User: The target is the flagellar protein FliT from Chitinibacteraceae.

Target sequence: MARPDITHTLRALDVLAAQMLADAHEQRWDDLLERQPIWIALHQALHDIDWTQYSPQEQDQLTQLMDNLQNAIAELTALAEAWKPELQAMMNVLQNSSKLDRAYRV

Starting minibinder: SAKSKIDLSDMIELLAKSDKKLFSKVYARIAFKGFMKLLPEYEEAEEKGDEEKAEELLEELEELLKELEKVLEEAD

Nothing here is measured: both the structures and the effects of mutations are computed predictions.

What happens with L8M, L14Y, V71A and L72K?

Advisor: The predicted effect is positive, and all four carry forward into the parent sequence. In the binder's second helix, L72 lies against target W83, K84 and L87, whereas K72 hydrogen-bonds to target Q88 and Y104. The smaller A71 still touches target W83. In the first helix, Y14 rests on target Q70, which leucine only grazes, while M8 keeps target W51 but draws back from Q59, L62 and T63. The new polar bonds and broader aromatic surface may help, though no mutation can be credited alone.

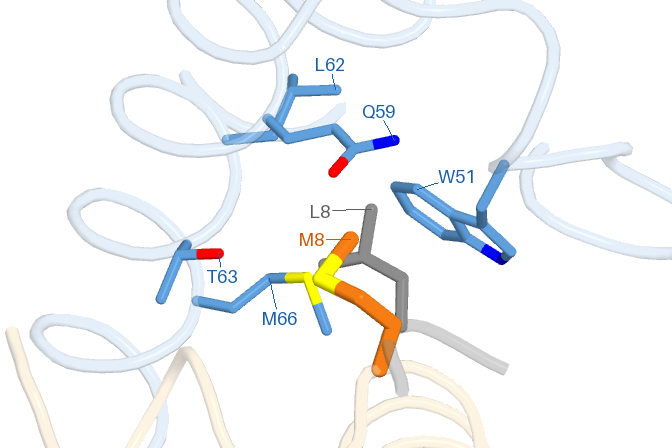
L8M near target W51, Q59, L62 and T63, with the old side chain gray, the new one orange and target residues blue. Only one of the repeated predictions is pictured each time, with dashes for its possible hydrogen bonds; only those that persist from model to model count as bonds in the text.

User: What about I12T, F32L, L61I and L68K?

Advisor: This variant is predicted to diminish binding sharply and is dropped. It has no reliable placement on the target. In the parent sequence, binder I12 meets target W51 and M66, binder L61 meets target L100, and binder F32 and L68, from different helices, both cover target W83 and L87. Putting a hydroxyl and a charge into these greasy patches while removing a ring probably spoils the fit.

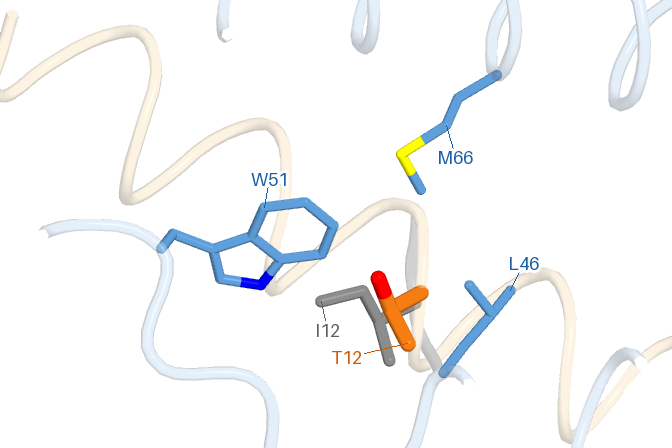
I12T beside target L46, W51 and M66.

User: How do R29Y and F35Y fare?

Advisor: The pair is computed to be highly unfavorable, so the parent sequence stands. Binder R29 hydrogen-bonds to target Q27 and stretches across W29, A80 and W83. Farther along the first helix, F35 sits among target L87, M90 and L100. A rigid ring may crowd the first site, or a hydroxyl may be unwelcome in the second, but the new complex is too uncertain to tell.

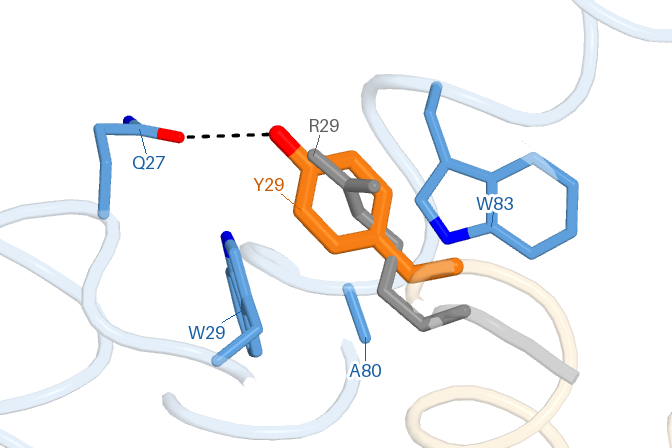
R29Y with target Q27, W29, A80 and W83.

User: And S4P, Y14M, D19P and F35S?

Advisor: The predicted effect is strongly negative, and none is kept. No dependable pose emerges. In the parent sequence, binder S4, Y14 and D19 touch target T63, Q70 and W39, respectively. Both prolines fall in the first helix, where they could disrupt backbone hydrogen bonding, and F35S removes a ring from the target's hydrophobic surface around M90.

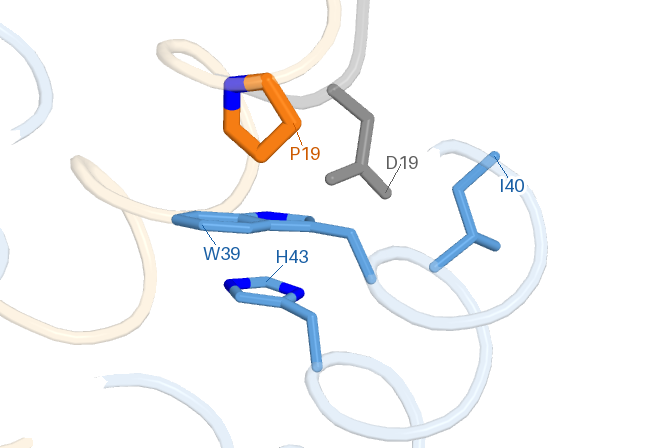
D19P next to target W39, I40 and H43.

User: What does K33Q do alone?

Advisor: Predicted binding is essentially unchanged, and K33 stays. This first-helix lysine forms a salt bridge with target D30, while glutamine leans on target W29. Either the exchange is even or the charge pair contributes little.

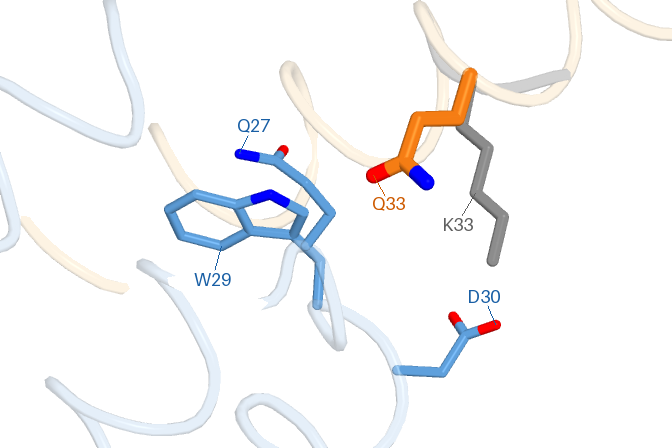
K33Q near target Q27, W29 and D30.

User: And R29L?

Advisor: It is predicted to diminish binding and is not adopted. Leucine retains target W29 and W83 but loses A80 and the hydrogen bond to Q27. Other contacts shift too, with binder F35 leaving target L87 for L94. A branched hydrophobe may sit less easily here than flexible arginine, nudging the helix.

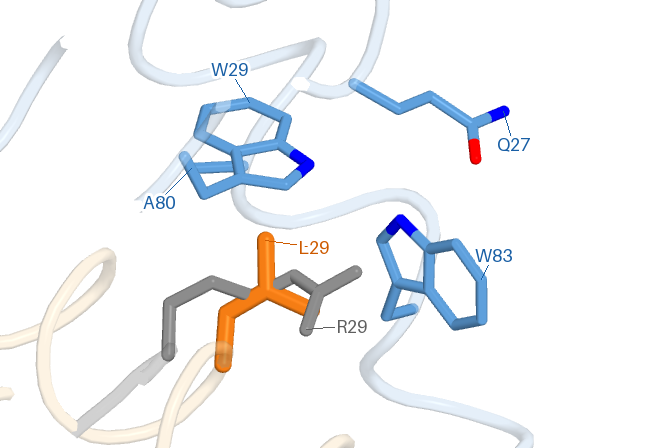
R29L among target Q27, W29, A80 and W83.

User: What comes of I12M, L22K, L39F and E62K?

Advisor: Together they are computed to be very unfavorable and are discarded. The binder cannot be positioned with confidence. L22K puts a charge where the first helix meets target L76, a plausible cost. However, I12M and L39F also reshape side chains facing target W51 and M90, respectively, and E62K reverses a second-helix charge beside target A103, so the cause is unresolved.

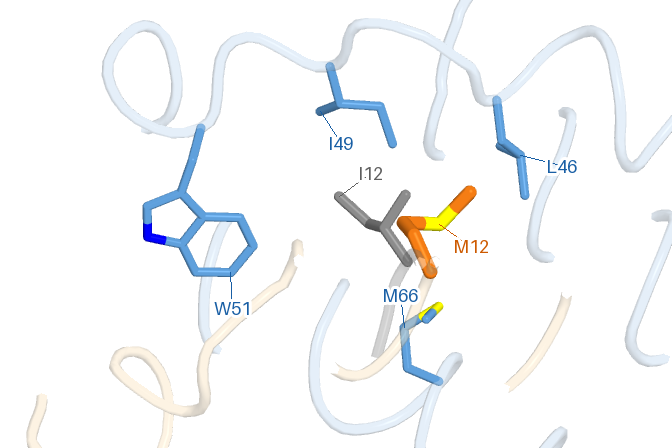
I12M with target L46, I49, W51 and M66.

User: How about I12V with D19S?

Advisor: This variant is predicted to boost binding and becomes the parent sequence. Binder V12 keeps target W51 and trades M66 for L46. Binder S19 preserves aspartate's contact and hydrogen bond with target W39, and binder S9 regains a hydrogen bond to target W51. Smaller side chains may let the first helix settle better, and serine avoids holding a charge against tryptophan, but the two effects cannot be separated.

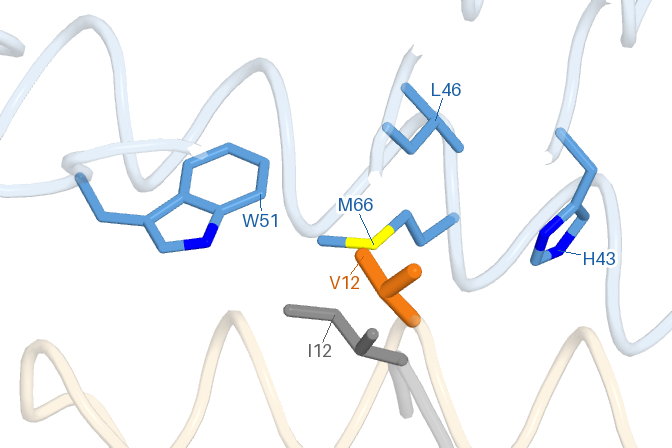
I12V beside target H43, L46, W51 and M66.

User: Does K3L matter?

Advisor: Its predicted effect is neutral, so K3 remains. At the beginning of the binder's first helix, neither lysine nor leucine makes lasting contact with the target, which probably explains the indifference.

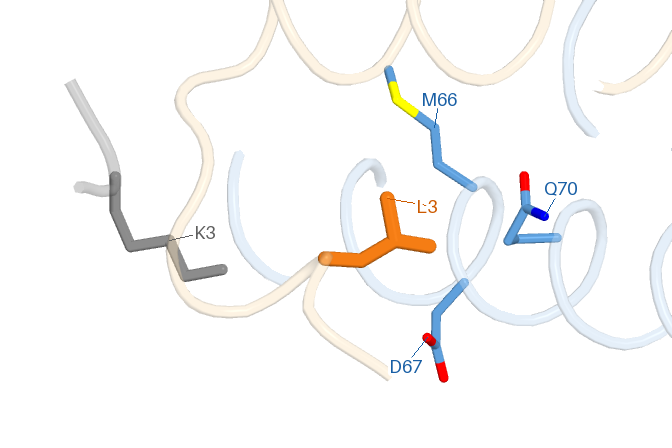
K3L, with the old binder laid onto the new pose, and target M66, D67 and Q70.

User: What about R29A?

Advisor: The mutation is computed to be favorable and joins the parent sequence. Alanine keeps only target W29, giving up Q27, A80 and W83. Meanwhile, binder K33 gains a hydrogen bond to the backbone of target Q27, and binder V12 reaches target M66, although binder S9 loses its bond to target W51. Since leucine also removes the charge yet fares worse than arginine, the benefit probably comes from small size, which may let the helix seat more comfortably.

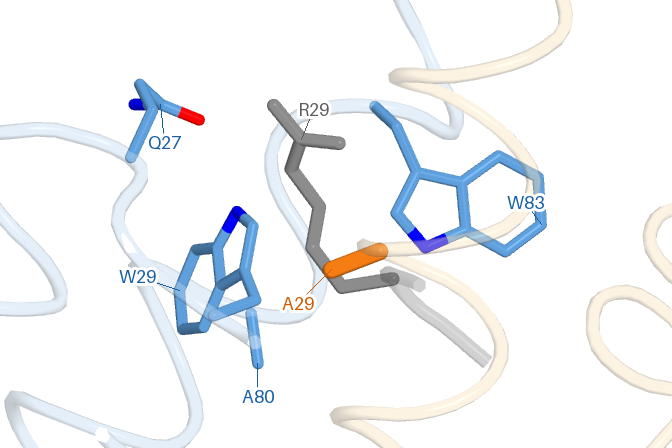
R29A facing target Q27, W29, A80 and W83.

User: And M8I, Y27V, A28N and L68W?

Advisor: A large negative effect is predicted, leaving the parent sequence as it is. Binder I8 loses target L62, while binder V27 and N28 still reach target L33 and W83, respectively. In the second helix, W68 keeps target L87 but leaves W83 for M91. Binder L65 also loses target L87 and L100, and binder A71 loses target W83. The bulky tryptophan may displace that helix, though the other mutations could share the blame.

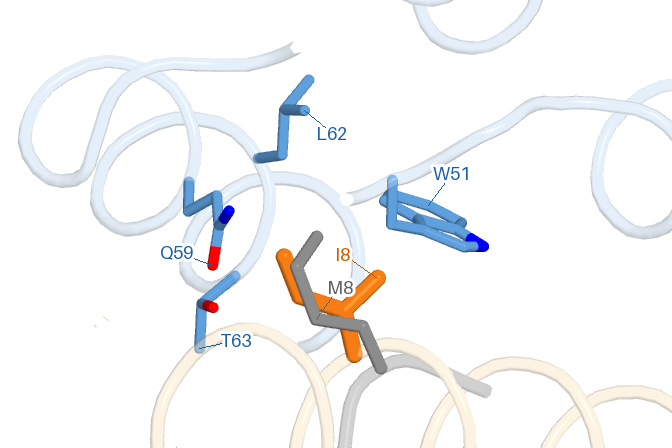
M8I near target W51, Q59, L62 and T63.

User: What do F32W and E62Q do?

Advisor: They are computed to make little difference and are not retained. Binder W32 keeps target W83, E86 and L87 and adds a hydrogen bond to E86, but loses M90. Binder Q62 gives up glutamate's faint contact with target K99 and L100, and binder L58 loses both as well. Gains and losses may cancel.

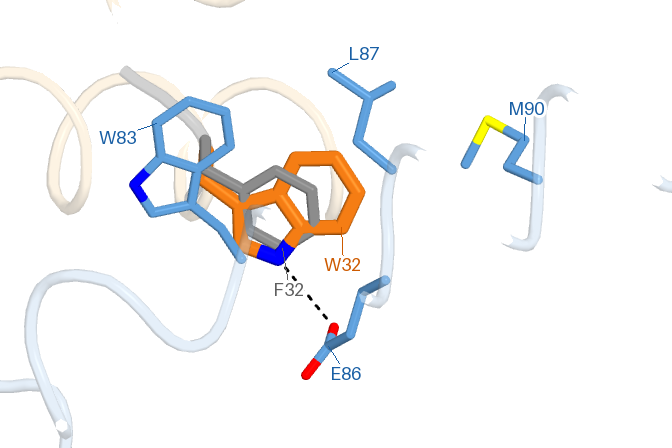
F32W against target W83, E86, L87 and M90.

User: How does S9D fare?

Advisor: Binding is predicted to stay about level, and S9 remains. Aspartate in the first helix hydrogen-bonds to target W51, which serine now only brushes. The cost of stripping water from a carboxylate may offset that bond.

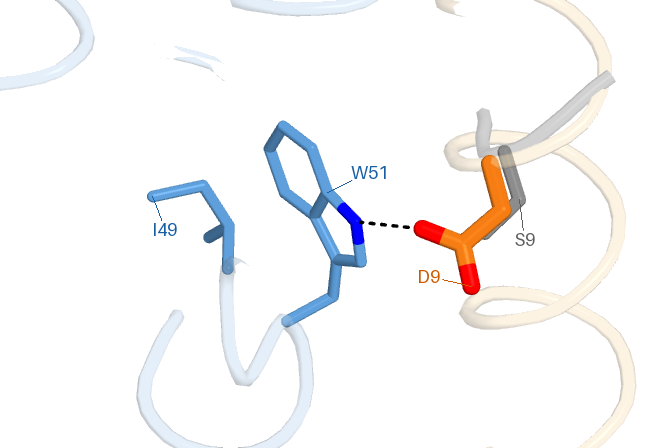
S9D beside target I49 and W51.

User: What about M8L, M11Q, A16S and K25A?

Advisor: The predicted effect is negligible, so these first-helix mutations are left out. Binder L8 adds target T63 and M66 to methionine's contacts, and binder Q11 stays on those residues while hydrogen-bonding to target D67. Binder S16 retains the backbone hydrogen bond with target H43. Binder A25 loses target T77 and the salt bridge to E81, but also removes a positive charge near target K84. These trades appear to balance.

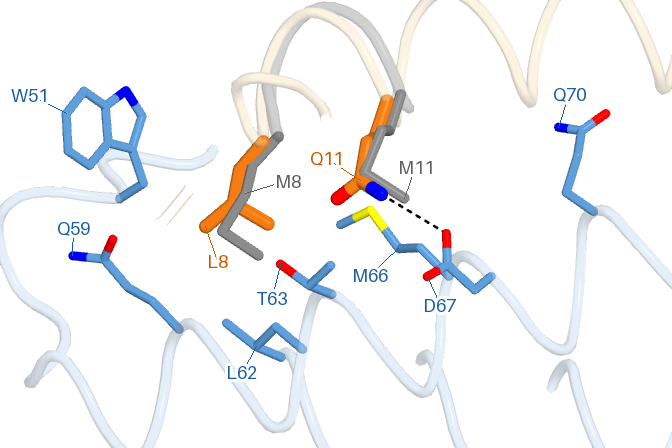
M8L and M11Q with target W51, Q59, L62, T63, M66 and D67.

User: And K5R, A29F, I30R and E62Q?

Advisor: This combination is predicted to diminish binding greatly and is set aside. Binder F29 reaches target W83 as well as W29, but binder F32 loses target W83, and binder K33 loses its bond to target Q27. Binder R30 keeps target L33 but leaves W29. Binder R5 has no stable partner, and binder Q62 touches target A103. Crowding at binder position 29 would fit the earlier variants, though it is not isolated here.

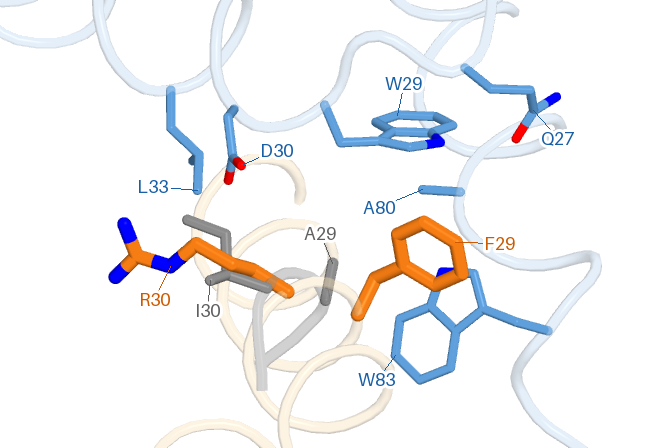
A29F and I30R near target Q27, W29, D30, L33 and W83.

User: What happens with L22A and F35N?

Advisor: They are computed to be strongly unfavorable, and neither is kept. Binder A22 still touches target L76, with less side chain to offer. Binder N35 finds no steady partner, whereas phenylalanine covers target L87 and M90. A small polar amide is probably a poor match for that patch, although shortening binder L22 may also hurt.

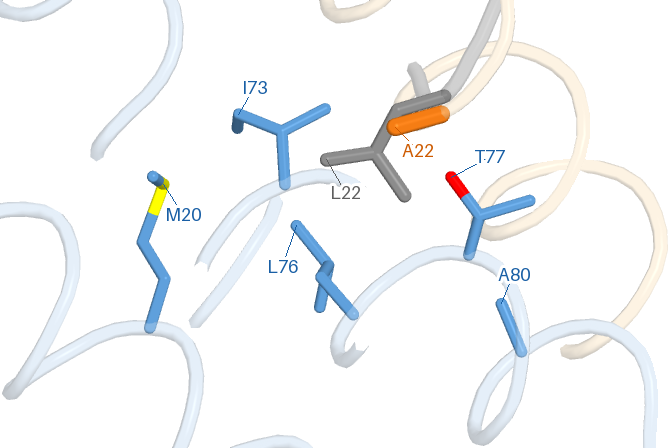
L22A among target M20, I73, L76, T77 and A80.

User: How about I30Y and L39M?

Advisor: No appreciable change in binding is predicted, so the parent sequence holds. In the first helix, Y30 keeps target W29 and L33 and adds D30, while binder M39 touches target L100 in place of M90. Both retain hydrophobic contact, which may be why they are tolerated.

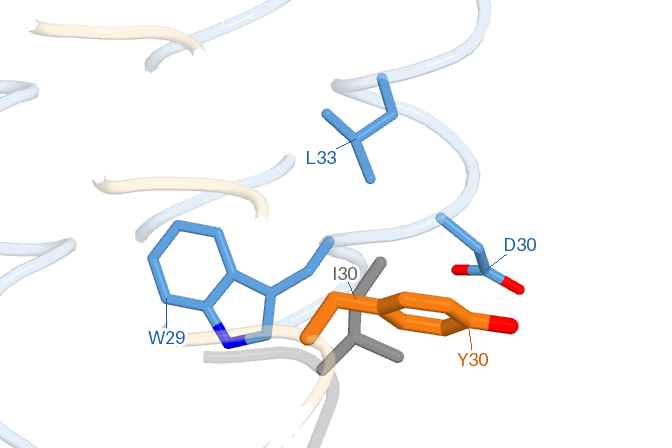
I30Y beside target W29, D30 and L33.

User: Which design is best overall, and what does this target want from a binder?

Advisor: The best carries L8M, I12V, L14Y, D19S, R29A, V71A and L72K. It is computed to be far more favorable than the start, with a confidently modelled interface.

Its sequence: SAKSKIDMSDMVEYLAKSSKKLFSKVYAAIAFKGFMKLLPEYEEAEEKGDEEKAEELLEELEELLKELEKAKEEAD

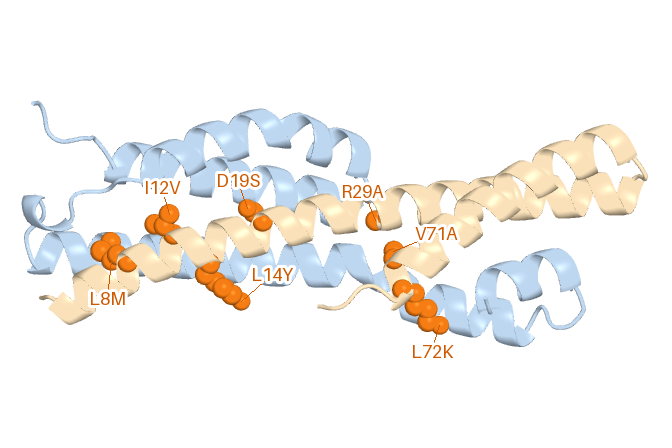
The whole final complex, with the target pale blue, the binder pale orange and side chains that differ from the start as orange spheres.

The predictions favor a long first helix with a mostly hydrophobic face. At one end, binder M8, M11, V12 and L15 cover the target surface around W51 and M66, with binder Y14 on target Q70. In the middle, a small hydrogen-bonding residue, binder S19, suits target W39, while binder L22 meets target L76 and binder F23 meets target M20, L32 and W39. Alanine is the best residue tried at binder position 29, facing target W29, and this preference is the clearest because single mutations isolate it.

Farther along, the favored design sets aromatic F32 and F35 against the target patch of W83, L87 and M90. Its second-helix leucines 58, 61, 65 and 68 extend that cover toward target L100, and binder K72 hydrogen-bonds to target Y104.

The predictions argue against bulky hydrophobes at binder position 29. With less certainty, since these mutations come in groups, they also disfavor polar groups at 35, lysine or alanine at 22, lysine or tryptophan at 68, and prolines in the first helix. Variants adding hydrogen bonds at binder positions 9, 11 or 32 bring no net predicted gain, so preserving the hydrophobic fit appears to matter more.